Engineer: The target is a DNA-binding protein from Streptomyces, with this sequence: MSNEDKPAAAPRSLAEALRARDDASLSALLRARPDLITPVPTDLTQLATRAGTRASVVRALERLDRFTLQTAEALAVAPDPATYDELLALMAGDDADRAVTNALPRALAALRDQALVWGSDDRLRLVRTARELLAPSPSTRPRPASAPRSRRPRRACPRAGCRRS

The starting design is a 69-residue minibinder: SEEEEEEEEEDYEEIKKEFKEFFKKNGLDFEEFAENFDENTLKNFVKGYKKSDPKSYLELIRIIIKAFR

Backbone model:
């Protein structure tokens, strides 16, 4: 079993990223995601595995505010790894929204704190399970170029109830 | 199954003694730690002690203690 202890080196995995965090930061993670110790991991590597499980990631994503969730969604379609500038371009779009630019660092910090994102601003990585949950399905790929833009009532669903417009 | 339940009970008490001694040896307060968790969670900590390397487990326990202090 190789628990490589790389002092000061950039982490190559979520487990190494967690091992690089100080105790206060790891303790805050466990308070925010208490399911990570049910069942109890045996070391930080297993904690990282727990943090990436589908059930735990779903719970963590459900607690995010809308903008932070949108930030994770952008990372799910960004290159892997991504740069901060690539993430900002996806989030700010053609509008170059100043509010987005100003809010992004906090959203990214929240994703890092909850161990949903790791890596430096030059090599951001979304946890694999979150990327799978948030990325569009290939079989439901976007409409062809003829998709209407709009108008109207954002025609979302064609059925009764909350869909169909 | 039934036989697994009985063997686990016997092993659990032995492992729990070792886990308490592990706390003493490292200057940690087992009763204070145990107050933060229900019975099932505490059982899982005890069982995890036997599956883990003591150094790695101590690291994790210190973090958990700080989380719930």
């Amino acid at each position: 079993m190789s628990n490589e202890d790389k002092p000061a080196a950039a982490p190559r995995s979520l487990a190494e990223a967690l091992r690089a965090r100080d105790d206060a930061s790891l303790s805050a993670l466990l308070r925010a995601r208490p399911d990570l110790i049910t069942p109890v991991p045996t070391d930080l590597t297993q904690l990282a595995t727990r943090a990436g499980t589908r059930a735990s990631v779903v719970r963590a994503l459900e607690r995010l505010d809308r903008f932070t969730l949108q930030t994770a969604e952008a990372l799910a379609v960004a290159p892997d790894p991504a740069t901060y500038d690539e993430l900002l371009a996806l989030m700010a779009g053609d509008d170059a929204d100043r509010a987005v630019t100003n809010a992004l660092p906090r959203a990214l910090a929240a994703l890092r704190d909850q161990a949903l994102v790791w890596g430096s601003d030059d090599r951001l990585r979304l946890v694999r399970t979150a990327r799978e949950l948030l990325a569009p399905s290939p079989s439901t790929r976007p409409r062809p170029a003829s998709a209407p833009r709009s108008r109207r009532p954002r025609r979302a669903c064609p059925r009764a109830g909350c869909r169909r417009s | 199954s039934e036989e697994e339940e009985e063997e686990e009970e016997e092993d659990y008490e032995e492992i729990k003694k070792e886990f308490k001694e592990f706390f003493k040896k490292n200057g940690l307060d087992f009763e204070e730690f145990a107050e933060n968790f229900d019975e099932n969670t505490l059982k899982n900590f005890v069982k995890g002690y036997k599956k883990s390397d003591p150094k790695s487990y101590l690291e994790l326990i210190r973090i958990i203690i700080k989380a719930f202090r």

Analyst: All structures and binding effects here are computational predictions, with no experimental measurement behind them.

Engineer: Would F45L, in the binder's third helix, tighten or loosen the grip on the target?

Analyst: Loosen it, by prediction. The binder's F45 rests against V40, in a loop of the target. With leucine, the binder cannot be placed reliably. Leucine is also hydrophobic, so greasiness alone seems insufficient here. The starting design remains the incumbent, meaning the best so far.

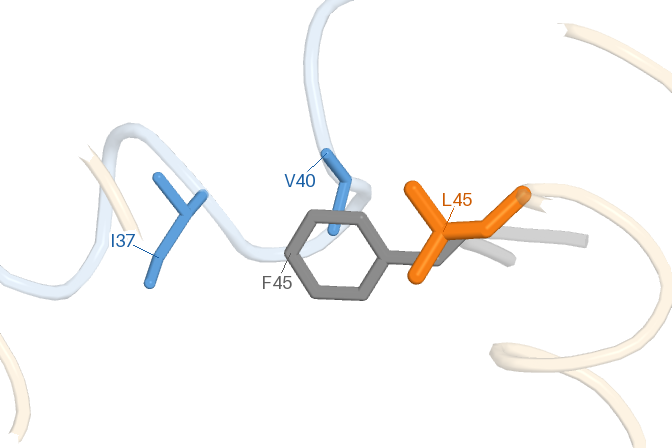
F45L beside target I37 and V40, with the old side chain in gray, the new one in orange and target residues in blue. In every panel, a dashed line is a polar contact in that particular model; some don't hold up in repeat predictions, and the text doesn't count them.

Engineer: Evaluate F45R at the same position: better binder, worse binder, or equivalent?

Analyst: A worse binder is predicted. Arginine trades the ring that meets target V40 for a long, charged side chain, and no dependable bound arrangement emerges. A charge is plausibly a poor neighbor for valine, which cannot compensate it for lost water. F45 stays.

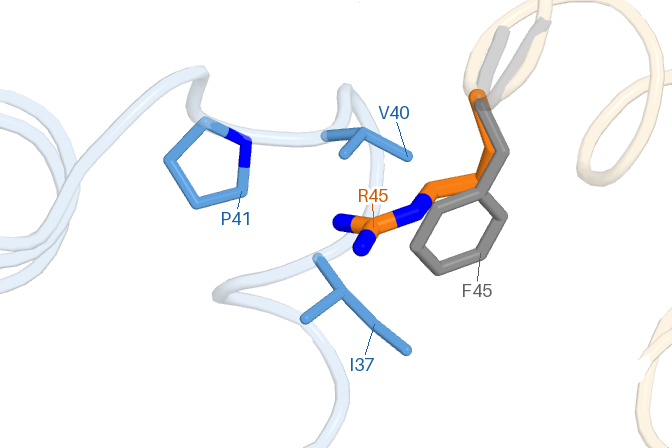
F45R, laid onto the earlier design's pose, with target I37, V40 and P41.

Engineer: Does I64V, in the binder's fourth helix, improve binding to the target?

Analyst: Yes, predicted binding improves. Isoleucine leans on target I37, whereas valine meets target L30, and the binder's F45 picks up the contact with I37. Valine keeps the branched, nonpolar character with one carbon fewer, which may let the helix settle more comfortably against this hydrophobic patch. The I64V design becomes the incumbent.

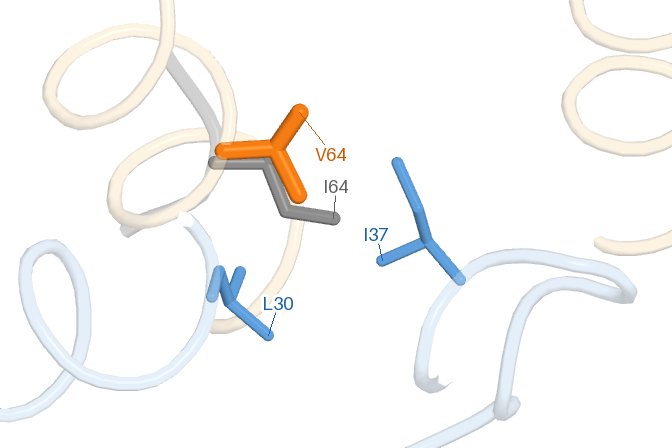
I64V with target L30 and I37.

Engineer: Is Y57F, also in the binder's fourth helix, expected to keep, gain or lose binding?

Analyst: Likely to lose a great deal. The binder's Y57 lies against V40 and T42 in the target loop, and phenylalanine leaves the docking uncertain. Only the hydroxyl is removed, which suggests that it matters, although no hydrogen bond from it to the target appears to explain why.

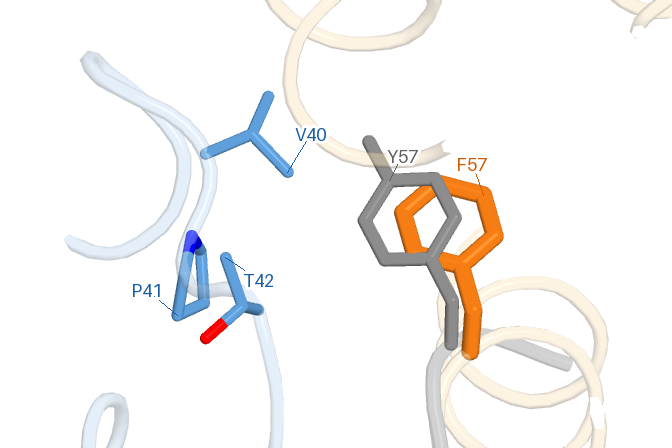
Y57F with target V40, P41 and T42.

Engineer: What happens to binding if we go with Y57W?

Analyst: Predicted binding gets much weaker. The tyrosine's fit against target V40 and T42 gives way to a complex with no clear geometry. Tryptophan is aromatic and can donate a hydrogen bond, but it is bulkier and holds its polar group elsewhere. The site may need tyrosine's particular shape and polarity together.

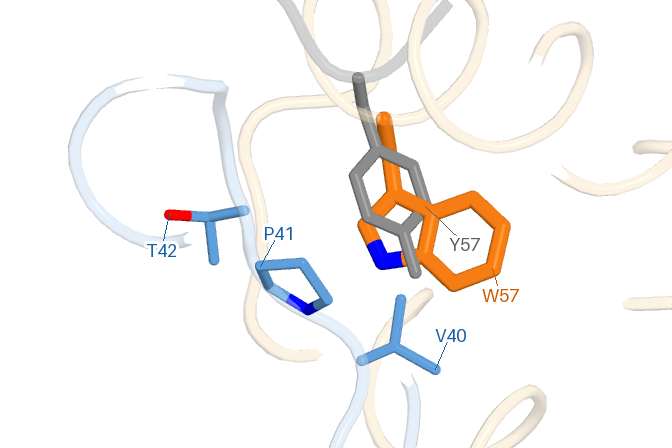
Y57W beside target V40, P41 and T42.

Engineer: Would N44S, in the binder's third helix, tighten or loosen the grip?

Analyst: Tighten it, according to the prediction. Asparagine only grazes target P39 and V40. Serine sits against V40 and forms a hydrogen bond to its backbone. Loops often leave backbone groups available, and a short hydroxyl-bearing side chain seems well sized to engage this one. The incumbent is now N44S+I64V.

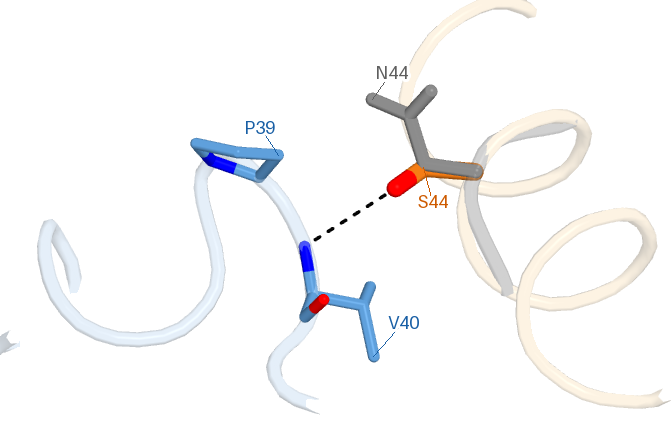
N44S, with the old binder laid onto the new pose, beside target P39 and V40.

Engineer: Evaluate A67S, near the end of the binder's fourth helix: better, worse, or equivalent?

Analyst: A far worse binder, as modelled. Alanine nestles against target S27. Serine touches both S27 and R31, with backbone hydrogen bonds to them, but the binder's neighboring F68 loses its hold on target L30 and I37. The added polar contacts apparently fail to repay the lost hydrophobic packing, so A67 stays.

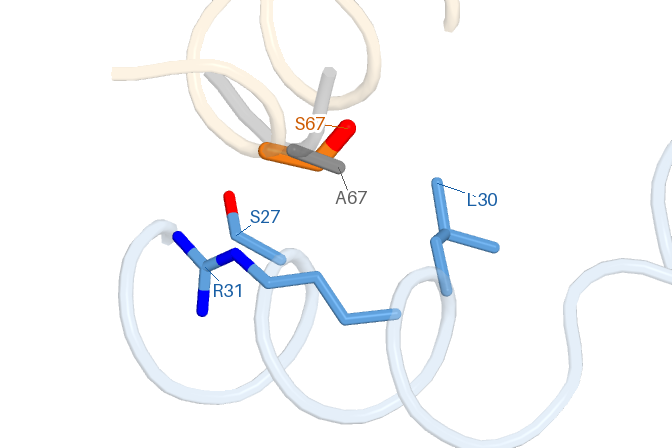
A67S with target S27, L30 and R31.

Engineer: Does T41Q, in the binder's third helix, improve binding?

Analyst: No, it's predicted to be roughly neutral. Threonine skims target I37 and V40, and the longer glutamine skims target T38 instead. One marginal contact replaces another, as might be expected at the rim of an interface. The incumbent keeps T41.

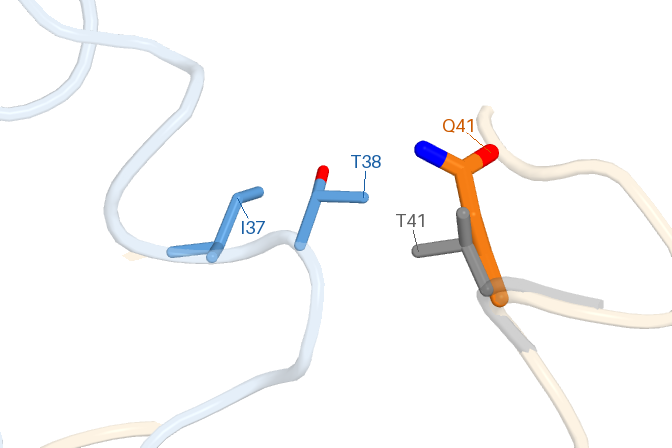
T41Q with target I37 and T38.

Engineer: Is the Y57S variant expected to keep, gain or lose binding?

Analyst: Likely to lose it, by a wide margin. In this incumbent the binder's Y57 presses on target T42, while the serine variant has no trustworthy placement. Serine offers a hydroxyl without the ring or the reach. Taken with the phenylalanine and tryptophan rounds, this suggests that neither a ring nor a hydroxyl suffices alone.

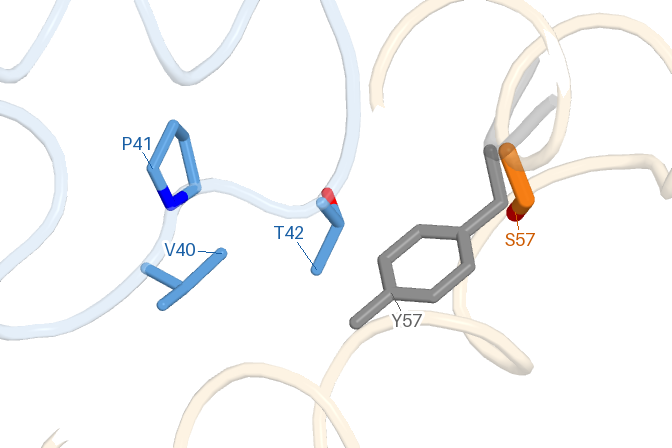
Y57S near target V40, P41 and T42.

Engineer: What happens to binding with A34L, in the binder's second helix?

Analyst: It gets much weaker in the prediction. Neither residue has a lasting contact with the target. Elsewhere, binder V64 gains target I37, and binder L60 loses target T42. The larger leucine might disturb how the binder's helices fit together, but the contacts do not explain so large a loss.

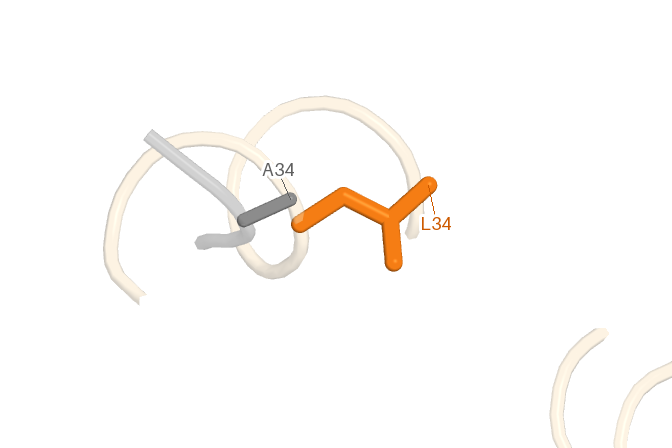
A34L, with no target residue close enough to be drawn.

Engineer: Would A67D tighten or loosen the grip on the target?

Analyst: It is expected to loosen it sharply. The binder's alanine fits against target S27, and with aspartate no convincing complex forms. The positive target R31 nearby might look like a partner for an acid, but there is no evidence of that pairing. Since serine also fares badly, this position probably favors a small, nonpolar side chain.

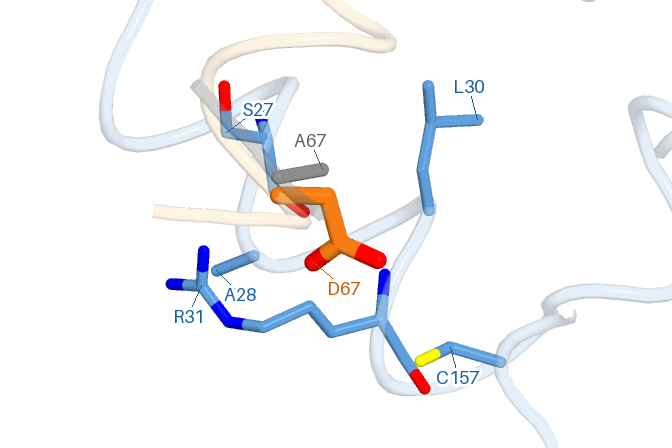
A67D, laid onto the earlier design's pose, with target residues including S27, L30 and R31.

Engineer: Evaluate I63M, in the binder's fourth helix: better, worse, or equivalent?

Analyst: A much worse binder, by prediction. The binder's I63 sits among D23, L26, S27 and L30 on a target helix, with a backbone hydrogen bond to S27. Methionine leaves the binding mode unresolved. It is similarly hydrophobic but unbranched and flexible, so the site may depend on isoleucine's compact shape.

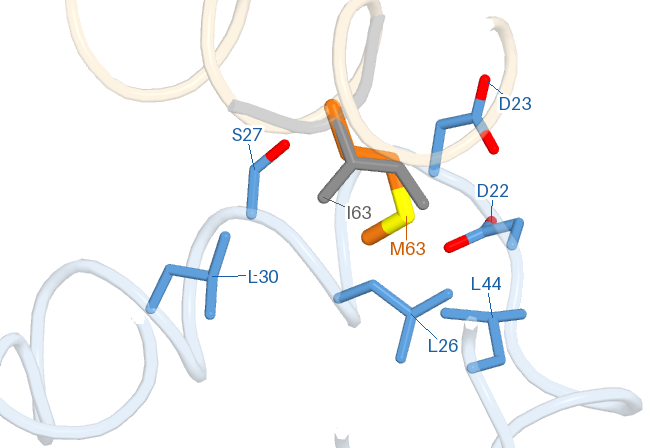
I63M, laid onto the earlier design's pose, with target residues including D23, L26, S27 and L30.

Engineer: Does E59T, one turn earlier in that binder helix, improve binding?

Analyst: No, it makes predicted binding far worse. Glutamate has no consistent target contact in this incumbent, and threonine only brushes target D23, so the contacts leave the result unexplained. Losing the charge could matter, as could threonine's lower tendency to form a helix. E59 is retained.

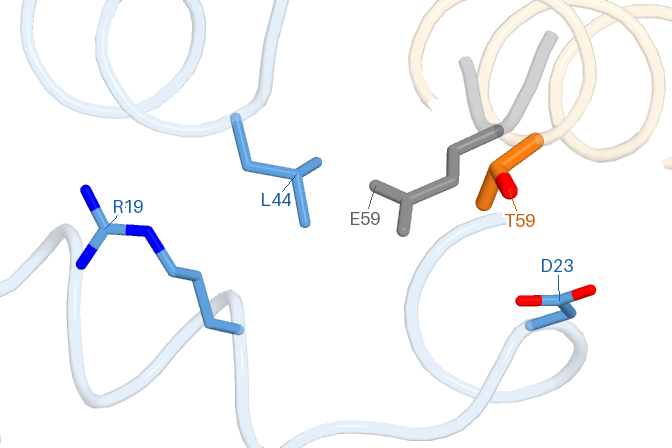
E59T with target R19, D23 and L44.

Engineer: Should we expect G48A, in the binder's third helix, to keep, gain or lose binding?

Analyst: Likely to gain binding. Glycine makes only glancing contact with target T42, while alanine sets its methyl group against target V40. Binder I63 also reaches target L44, although binder F45 loses target I37 and binder L60 loses target T42. The methyl may both fill a small gap and steady the helix. The incumbent becomes N44S+G48A+I64V.

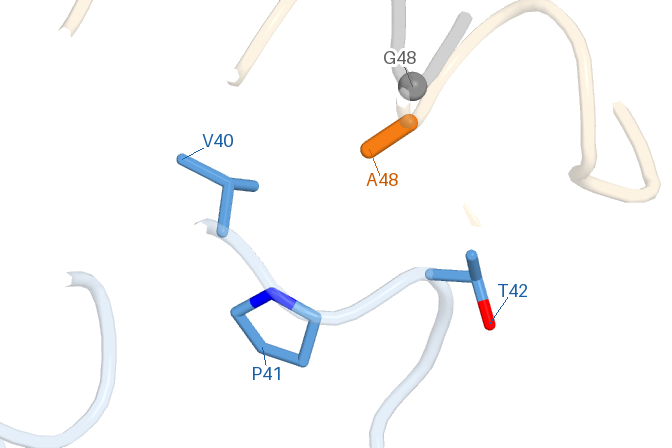
G48A with target V40, P41 and T42.

Engineer: What happens to binding if we go with I63T?

Analyst: Computed binding gets much weaker. Isoleucine now spans target D23, L26, S27, L30 and L44. Threonine retains only L26 and loses the backbone hydrogen bond to S27. Binder K66 also parts from target A24 and S27, and binder A67 loses its backbone hydrogen bond to target R31. Threonine is branched too, but seems too small and polar to anchor this stretch.

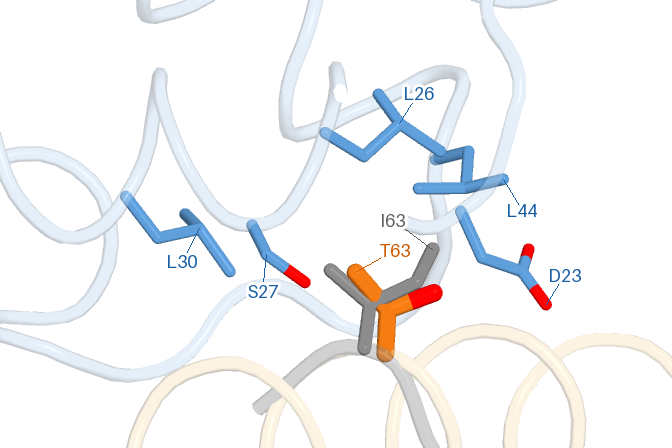
I63T with target D23, L26, S27, L30 and L44.

Engineer: Would I63A tighten or loosen the grip?

Analyst: Loosen it greatly, as modelled. Alanine keeps target L26 and S27, including the backbone hydrogen bond, but gives up D23, L30 and L44. Binder R62 gains target D23, and binder A67 adds contact with target R31 and a backbone hydrogen bond to S27. Meanwhile, binder Y57 loses target T42 and binder F68 loses target L30. Alongside methionine and threonine, this points to a need for both nonpolar bulk and a matching shape.

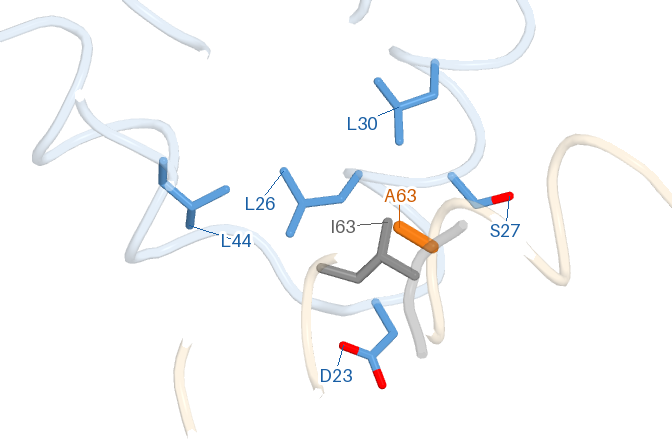
I63A among target D23, L26, S27, L30 and L44.

Engineer: Evaluate F45Q, back in the binder's third helix: better, worse, or equivalent?

Analyst: About equivalent, by prediction. Phenylalanine touches target V40, while glutamine lies along P39 and V40 and hydrogen-bonds to the V40 backbone. Binder F33 and F37 gain target V40, and binder T41 gains target T38. However, binder S44 and A48 lose their V40 contacts, including the serine's hydrogen bond. The changes appear to cancel, so a ring is not essential in this background. The incumbent keeps F45.

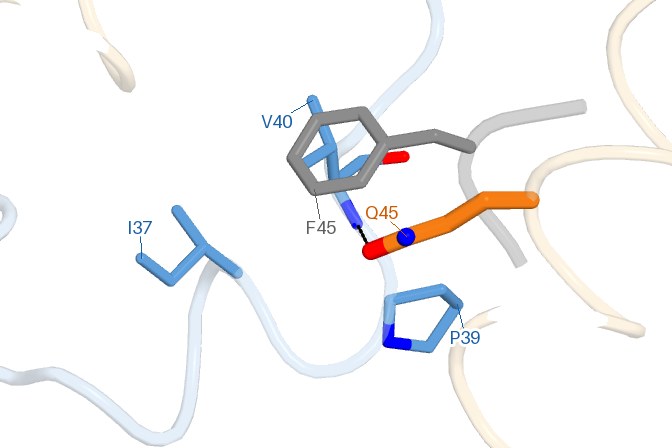
F45Q with target I37, P39 and V40.

Engineer: Does F45R improve binding when made on the present incumbent?

Analyst: No, it is predicted to make binding far worse. Phenylalanine rests on target V40, and arginine again leaves the binder without a reliable placement. Because neutral glutamine is tolerated, the likelier trouble is arginine's charge or length, rather than polarity as such.

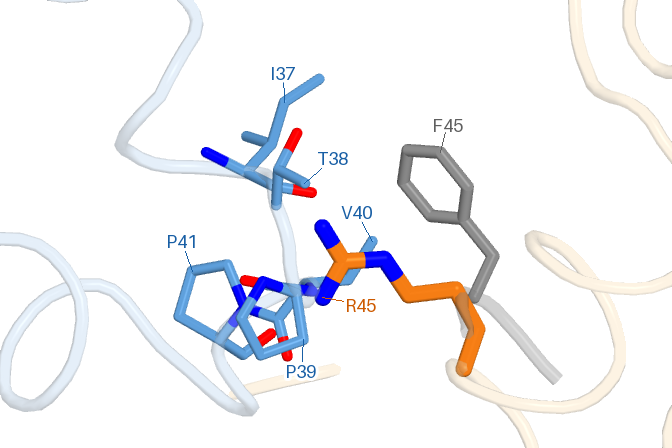
F45R, laid onto the earlier design's pose, with target I37 through P41.

Engineer: Is S56M, early in the binder's fourth helix, expected to keep, gain or lose binding?

Analyst: Likely to keep it about the same. Serine scarcely reaches D43 in the target loop, and methionine makes fuller contact with it. A nonpolar side chain probably earns little against a charged aspartate, so the replacement is not carried forward.

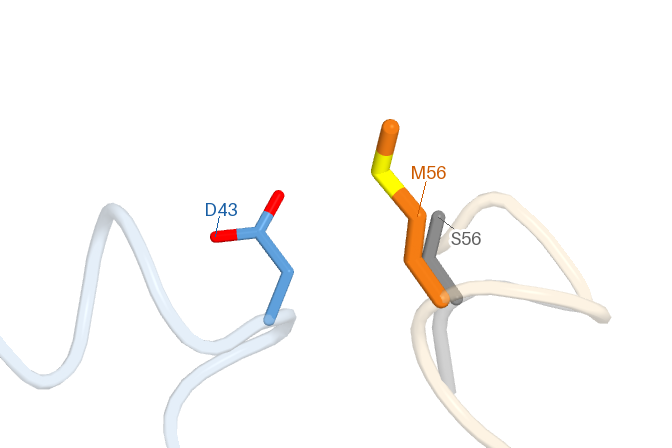
S56M beside target D43.

Engineer: Which design comes out best overall?

Analyst: N44S+G48A+I64V, which is predicted to bind far better than the starting design and has a confidently modelled interface. Its sequence is: SEEEEEEEEEDYEEIKKEFKEFFKKNGLDFEEFAENFDENTLKSFVKAYKKSDPKSYLELIRIVIKAFR

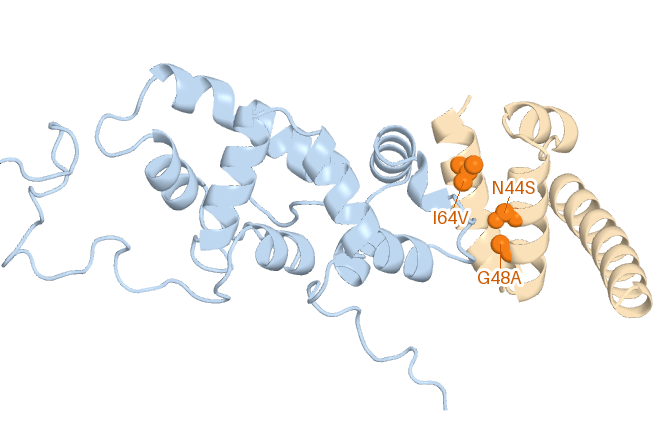
The whole final complex, with the target in pale blue, the binder in pale orange and the side chains of N44S, G48A and I64V as orange spheres.

Engineer: What does this target want from a binder?

Analyst: The predictions favor a close fit to two neighboring surfaces. On the target's helical surface, binder I63 is central, meeting D23, L26, S27, L30 and L44. Its branched, hydrophobic side chain is strongly preferred over methionine, threonine or alanine. Around it, the binder does best with valine at 64 and a small, nonpolar alanine at 67. Binder F68 covers target L30 and I37, and binder K66 lies along target D23, A24 and S27, though neither is varied.

On the target loop, the predictions favor surrounding V40 with binder serine at 44 for a backbone hydrogen bond, alanine at 48 for a snug contact, and phenylalanine at 45, where glutamine does about as well. Binder Y57 spans target V40 and T42, and no substitute tried comes close. Binder L60 and S52 add contacts with target P41 and T42, respectively.

In the binder, the predictions argue against leucine or arginine at 45, and serine or aspartate at 67. They also disfavor leucine at 34, away from the target, and threonine in place of E59, which meets target L44 in the final design. Extra contacts alone are a poor guide, especially when they come at the cost of existing hydrophobic packing.